Student: The target is a hexapeptide transferase (a six repeat-containing protein) from Paenibacillus, or possibly one domain of it.

Target sequence: MSESGTFIGNNNTIGHGAILHNCMIGNDNVIGMNAVVLDGTTIENENVIAAGSVITGNSKITNRQLVAGSPGQVKKELSGNSLWWVQESSKQYLKLVERYDNQYKYTSALKS

Starting minibinder: MVYIDTDEDAPMEIVVREEGEYVLVAVENTSDRPVRVDLQYGDQRETVVLAPGQAFVRPFRRN

This is the structural model for those sequences.
């Protein structure tokens, strides 16, 4: 399904079990576990898609939004300095690195 | 941008993170079936088959 490919920018965390189908995701987003992002959707920057949300096709999610539900709806603008989604991204990242350390030997680039 | 394509729209866990001169892509197959994952960053490509629950990390050089 080559048409199902997705473009993902920097500093994104796509949670466990999420499904991305033919969408574009900018930078600094968290896509919650088991969320679904459908065809033609663009997600710009610094958004949080709540776990289990279904973002229907051709949605345009701009910046710094909390989106939740099925269908996904903007719930509020994210403001202030919330560290929880950054910390969760870091934990997910470190967890994956540790699991692969012995198999692929990319450790020096990732640990330093 | 990193392009990711899977052969079944499989549920995944993905982290894309810039680290110095590299873009690091970590991918886990969270489905119960083997999944072929195609990654592309610029002219750099990687194809891997992940068993259920298997993950891998691929650093791509920025530029």
């Amino acid at each position: 399904m080559s048409e199902s490919g997705t473009f993902i920018g920097n500093n994104n965390t796509i949670g466990h079990g999420a499904i991305l189908h033919n969408c574009m995701i900018g930078n600094d987003n968290v896509i919650g576990m088991n969320a679904v992002v459908l065809d033609g959707t663009t997600i710009e920057n610094e958004n949080v898609i709540a776990a289990g949300s279904v973002i229907t096709g051709n949605s345009k999610i701009t910046n710094r939004q909390l989106v939740a539900g099925s269908p996904g709806q903007v719930k509020k603008e994210l403001s202030g300095n919330s560290l929880w989604w950054v910390q969760e991204s870091s934990k997910q990242y470190l967890k994956l690195v540790e699991r692969y350390d012995n198999q692929y030997k990319y450790t020096s680039a990732l640990k330093s | 941008m990193v392009y990711i394509d899977t052969d079944e729209d499989a549920p995944m866990e993905i982290v894309v993170r810039e680290e110095g001169e590299y873009v690091l892509v970590a991918v886990e197959n969270t489905s119960d079936r083997p999944v072929r994952v195609d990654l592309q960053y610029g002219d750099q490509r990687e194809t891997v088959v992940l068993a259920p629950g298997q993950a891998f990390v691929r650093p791509f050089r920025r530029n």

Tutor: Every structure here, and every gain, loss or tie, is a computational estimate rather than a measurement.

Student: What does Leu24Val do to the starting design?

Tutor: It is predicted to strengthen binding. Leu24, in the binder's third strand, rests against target Leu110, while the shorter valine has no lasting contact with the target. The backbones of binder Ala55 and Phe56 also lose their hydrogen bonds to target Tyr100. These losses don't explain the gain, though valine's preference for strands may help. This candidate becomes the template, the design that further mutations are made on and compared with.

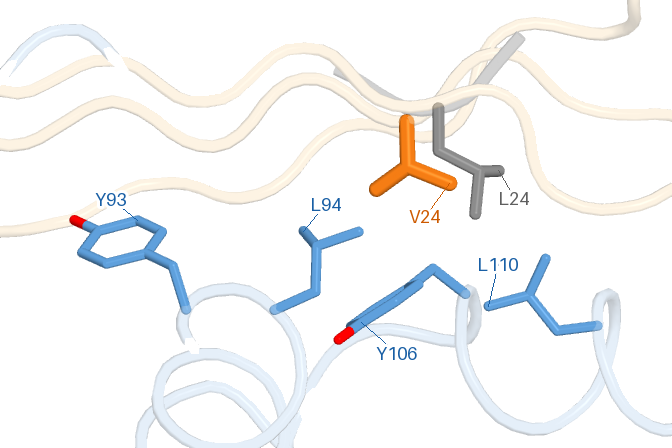
Leu24Val with target Tyr93, Leu94, Tyr106 and Leu110; close-ups show the old side chain in gray, the new one in orange and target residues in blue. Here and below, any dashes link polar atoms that lie close in one sampled model; the text follows the consensus of the predictions, so the two can differ.

Student: What about Val16Leu?

Tutor: That scores far below the template. Val16, in the binder's second strand, touches target Ile8 and forms backbone hydrogen bonds with target Asn11 and Asn12. With leucine, the binder cannot be placed reliably on the target. A longer side chain may crowd the spot where these backbones pair.

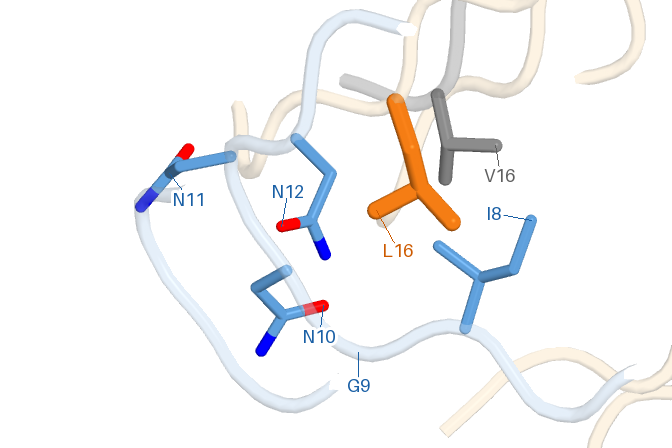
Val16Leu with target Ile8, Gly9, Asn10, Asn11 and Asn12.

Student: And Glu19Met, along the same strand?

Tutor: It is predicted to weaken binding. Neither side chain keeps in touch with the target, so the contacts offer no explanation. Perhaps a charged residue suits this position better than a greasy one.

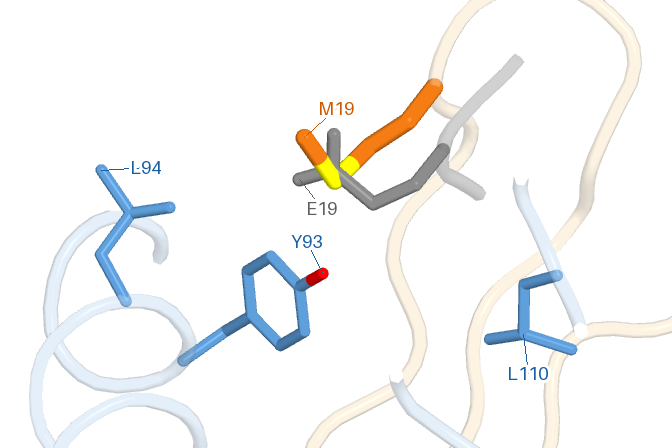
Glu19Met with target Tyr93, Leu94 and Leu110.

Student: How does Gln54Glu fare?

Tutor: Predicted binding is about the same. This position in the binder's sixth strand stays clear of the target with either residue, so the added negative charge has no obvious partner to attract or repel. The template keeps Gln54.

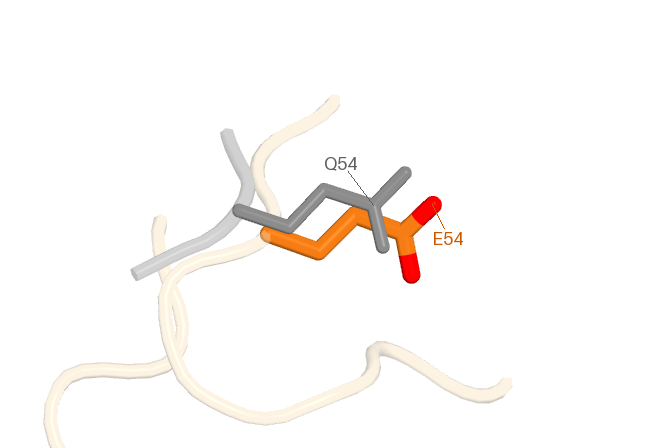
Gln54Glu, with no target residue near enough to be drawn.

Student: What happens with Arg17Met?

Tutor: The candidate is predicted to bind far more weakly. Arg17, in the binder's second strand, only grazes target Asn11 and Ser90, whereas methionine settles against both and against target Tyr93. Fuller contact thus comes with a poorer result. The lost positive charge may matter, but the contacts don't show how.

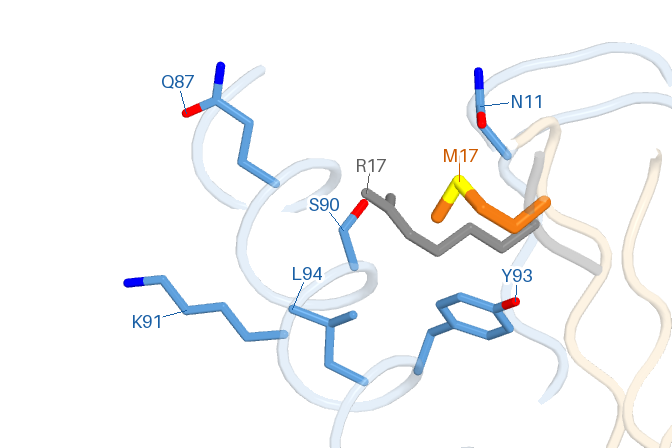
Arg17Met with target Asn11, Gln87, Ser90, Lys91, Tyr93 and Leu94.

Student: Does Asp9Glu change anything?

Tutor: It scores about level with the template. In the loop between the binder's first two strands, both acids lie against target His21. The extra carbon preserves the charge and the contact, and seems to add nothing. Asp9 stays.

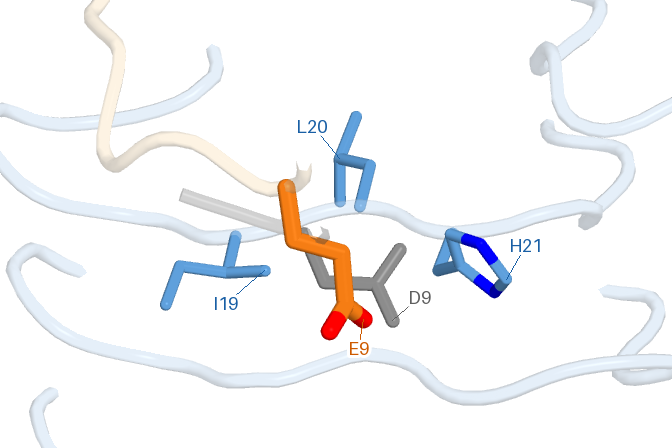
Asp9Glu with target Ile19, Leu20 and His21.

Student: What does Glu28Ile do?

Tutor: Predicted binding hardly moves. Glu28, in the binder's third strand, just brushes target His16 in this template. Isoleucine instead meets Val97 on a target helix, and binder Tyr3 gains a hydrogen bond to target Glu3. The new hydrophobic contact looks reasonable but brings no net benefit, so the mutation isn't kept.

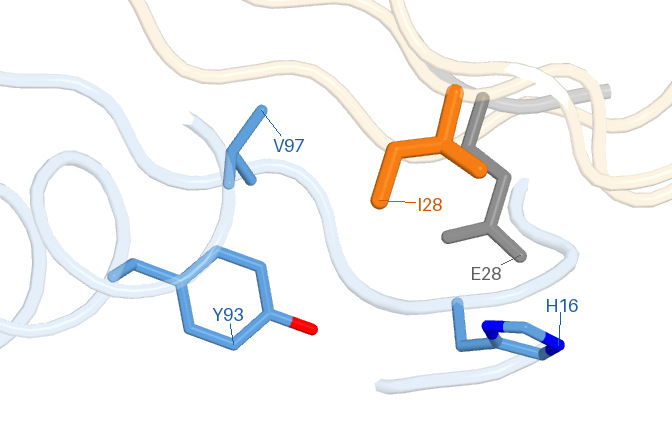
Glu28Ile with target His16, Tyr93 and Val97.

Student: And Ala26Glu, on that same strand?

Tutor: It is predicted to impair binding severely. Ala26 has no persistent target contact in the template, yet glutamate leaves the binder without a dependable placement. In the starting design this alanine sits against target Leu96, so a longer, charged side chain may be pushed toward a hydrophobic face of the helix.

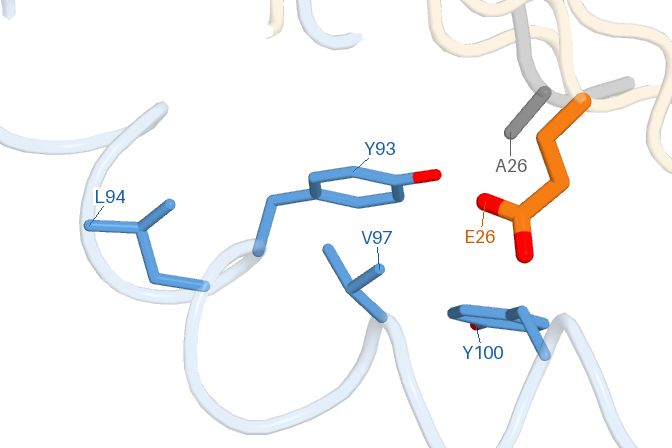
Ala26Glu with target Tyr93, Leu94, Val97 and Tyr100.

Student: How about Pro11Leu?

Tutor: This one falls far below the template in score. Pro11 lies against target Gly17, in the loop just before the binder's second strand. With leucine, no convincing complex emerges. Proline's compact ring restricts the backbone and may guide that strand into place, which a flexible, bulkier leucine would do less well.

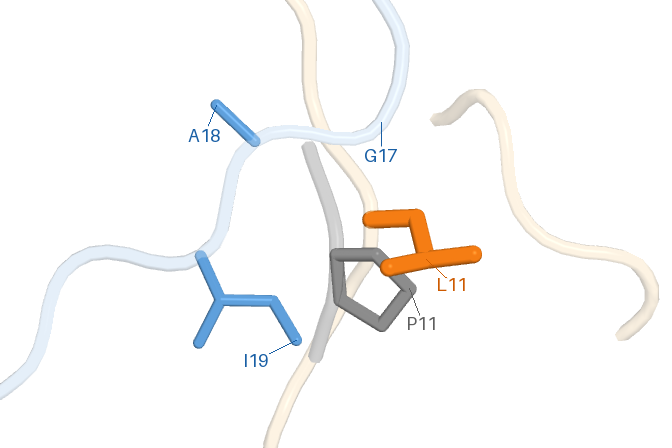
Pro11Leu with target Gly17, Ala18 and Ile19.

Student: What is the result of Ile4His?

Tutor: Binding is predicted to be much weaker. Ile4, in the binder's first strand, pairs its backbone with target Thr6 and nestles against Thr6 and Ile8 of the target. Histidine leaves the binding arrangement uncertain. Its flat, polar ring is probably a poor substitute for a branched hydrocarbon on this patch.

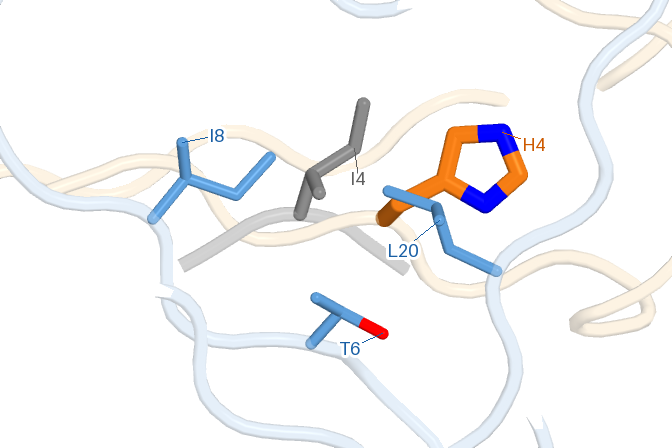
Ile4His, overlaid on the template's pose, with target Thr6, Ile8 and Leu20.

Student: And Glu13Asp?

Tutor: It is predicted to weaken binding greatly. Glu13, in the binder's second strand, lies along target Gly15 and His16 and hydrogen-bonds to the histidine. The aspartate candidate has no trustworthy placement. The charge is unchanged, so the likely problems are shorter reach and aspartate's poorer fit to strands.

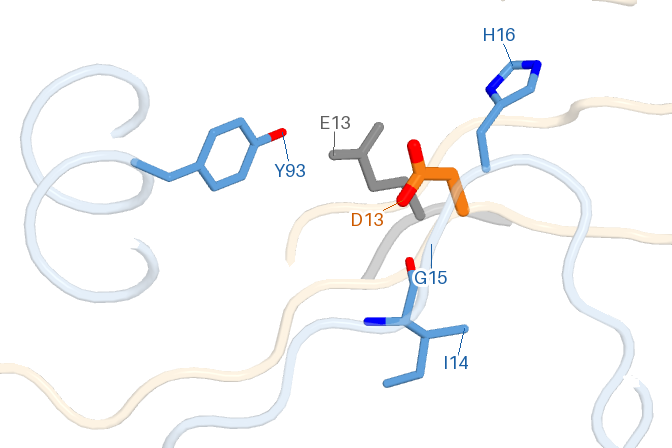
Glu13Asp with target Ile14, Gly15, His16 and Tyr93.

Student: What comes of Val2Phe?

Tutor: The candidate scores below the template. Val2, in the binder's first strand, bonds backbone to backbone with target Ile8. Phenylalanine keeps that pairing and adds its own close contact with Ile8, but binder Val16 loses touch with that same residue. The large ring may be displacing a more useful contact.

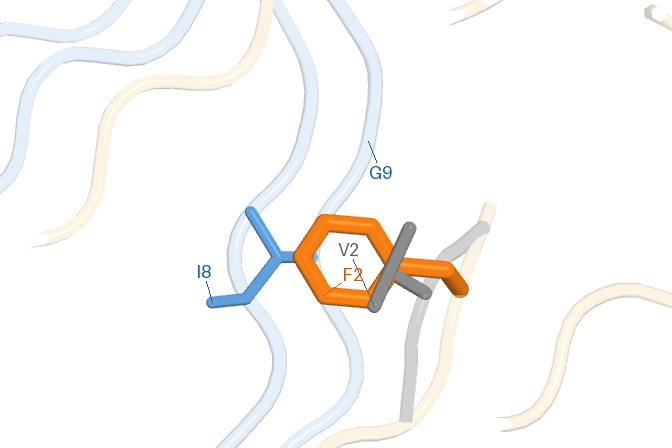
Val2Phe with target Ile8 and Gly9.

Student: How does Glu13Pro compare?

Tutor: It is predicted to bind much more weakly, and its position on the target is unresolved. Proline cannot supply the glutamate's hydrogen bond to target His16. It also lacks a backbone amide hydrogen and tends to distort strands. As with aspartate, both reach and strand geometry could be responsible.

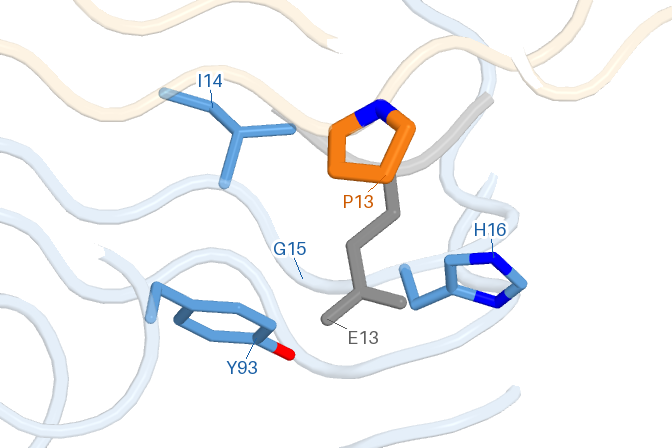
Glu13Pro with target Ile14, Gly15, His16 and Tyr93.

Student: What about Pro59Ile?

Tutor: It scores well below the template, a large drop. Pro59, in the binder's sixth strand, makes only glancing contact with target Tyr106, and isoleucine gives no credible arrangement of the complex. So light a contact hardly explains this; the proline may instead help shape the binder.

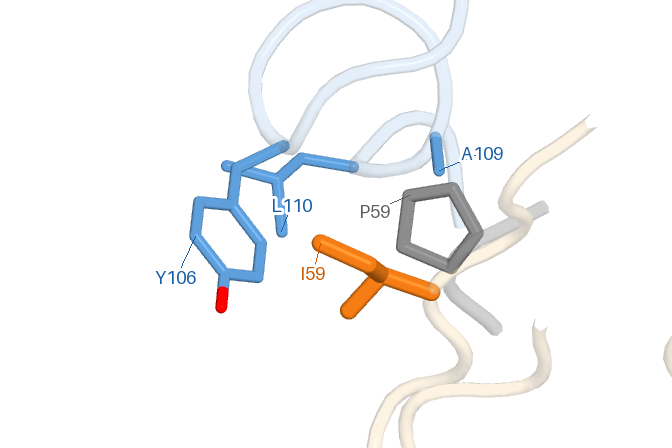
Pro59Ile with target Tyr106, Ala109 and Leu110.

Student: And Phe56His, in the same strand?

Tutor: Predicted binding is essentially unchanged. Phe56 leans on target Tyr104, whereas the smaller, more polar histidine only skims it. Binder Ile4 also loses its close packing with target Thr6. A snug fit at Tyr104 appears dispensable, but with nothing gained the template retains Phe56.

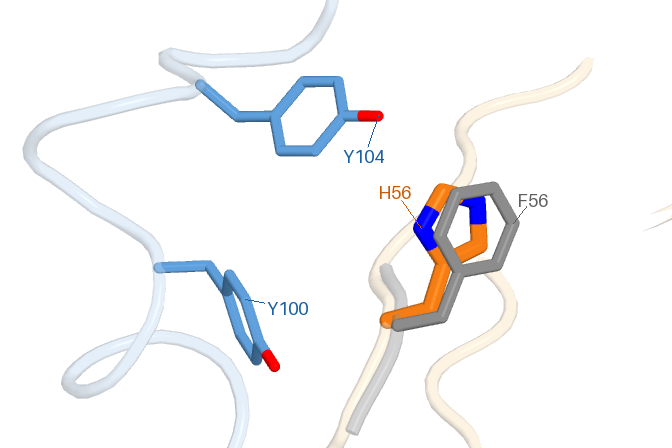
Phe56His with target Tyr100 and Tyr104.

Student: What does Asp5Lys do?

Tutor: It is predicted to impair binding. Asp5, in the binder's first strand, hydrogen-bonds to target Ser4 and touches target Gly5. Lysine lies against both but loses the hydrogen bond. That suggests a short hydrogen-bond acceptor suits this spot, although the reversed charge could also contribute.

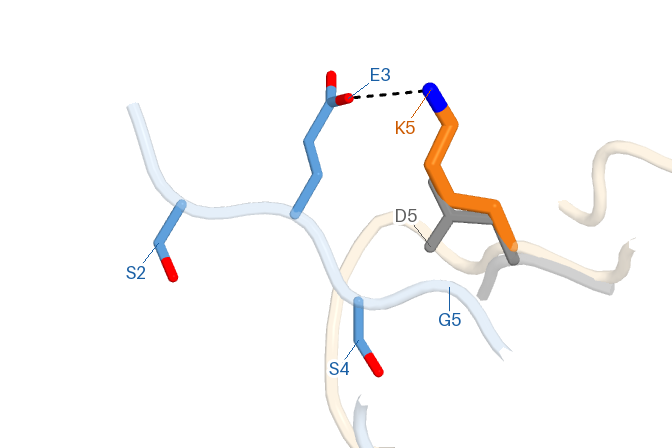
Asp5Lys with target Ser2, Glu3, Ser4 and Gly5.

Student: How does Val16Ser turn out?

Tutor: It scores below the template. Serine preserves the backbone pairing with target Asn11 and Asn12, and adds hydrogen bonds to Asn12 and to the target backbone at Gly9, Asn11 and Asn12. However, valine's hydrophobic contact with target Ile8 disappears, and the polar bonds apparently don't compensate. Taken with the leucine result, this suggests the site needs a side chain that is both compact and nonpolar.

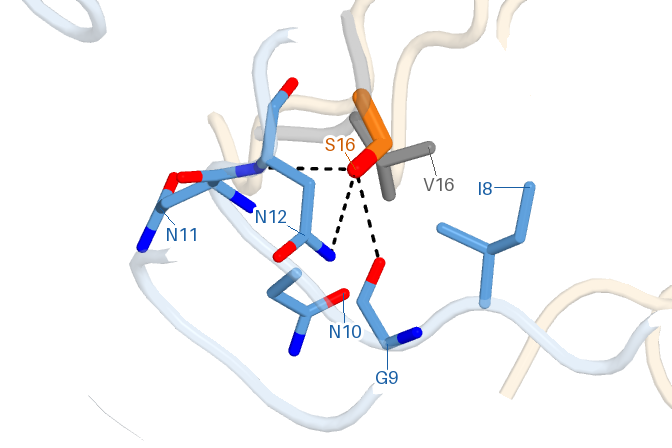
Val16Ser with target Ile8, Gly9, Asn10, Asn11 and Asn12.

Student: And Asp9Pro?

Tutor: It is predicted to bind far more tightly, and becomes the template. Proline lies against target His21 just as aspartate does, so no new partner at this position explains the gain. Since glutamate makes no difference here, the benefit may come from stiffening the loop, from removing its negative charge, or from both.

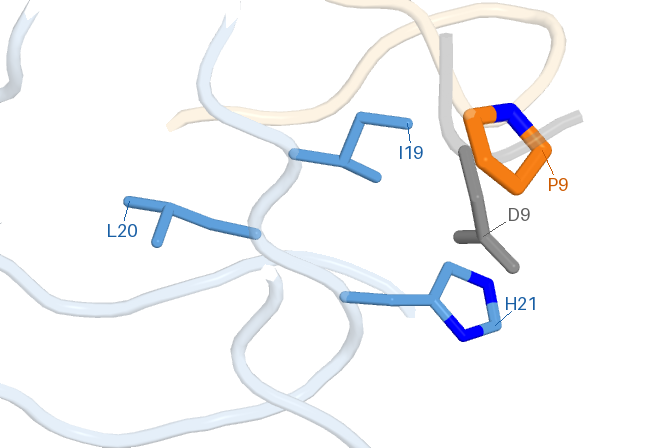
Asp9Pro with target Ile19, Leu20 and His21.

Student: Which design comes out best overall?

Tutor: The one carrying Leu24Val and Asp9Pro. It scores far above the starting design, and its interface is predicted with confidence.

Final minibinder: MVYIDTDEPAPMEIVVREEGEYVVVAVENTSDRPVRVDLQYGDQRETVVLAPGQAFVRPFRRN

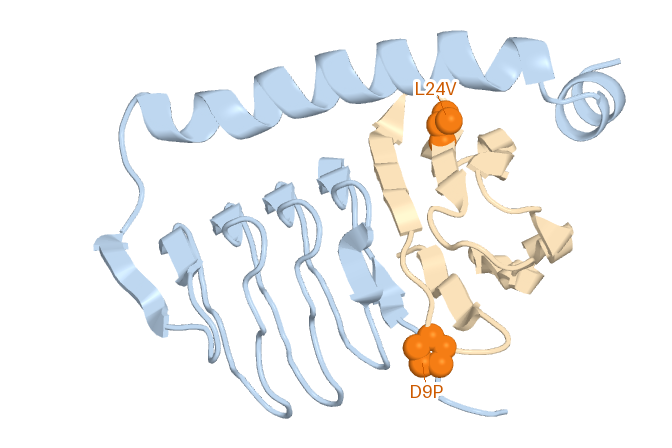
The whole final complex, with the target in pale blue, the binder in pale orange and the side chains that differ from the start as orange spheres.

Student: So what does this target want from a binder?

Tutor: The predictions favor a binder that pairs its strands with the target's backbone. In the final model, binder Val2 and Ile4 pair with target Ile8 and Thr6. Binder Met12, Ile14 and Val16 pair with the target's stretch from Asn11 to Ala18. Target Ile8 is covered by binder Met1, Ile4, Ile14 and Val16, and the candidates point to branched, nonpolar side chains of modest size nearby: valine at binder positions 2 and 16, and isoleucine at 4.

Among the binder's polar residues, the predictions favor Glu13 reaching target His16 and Asp5 bonding to target Ser4. They also favor keeping Arg17 and Glu19, for less clear reasons. Proline is preferred at binder positions 9 and 11, beside target His21 and Gly17, and at 59.

Along the target's helix, binder Val15, Ala26 and Val57 meet Tyr93, Leu96 and Val97. Alanine is favored over glutamate at binder position 26, and valine over leucine at 24. Binder Glu28 forms a salt bridge with target Arg99 in the final model, although positions 28, 54 and 56 each tolerate the substitution tried on the earlier template.

The changes to avoid, by these predictions, are extra bulk or polarity around target Ile8, a shortened or strand-breaking residue at binder position 13, a long charged side chain at 26, and loss of the prolines. Added contacts alone are a poor guide, since Arg17Met, Val2Phe and Val16Ser all make new ones and are all predicted to weaken binding.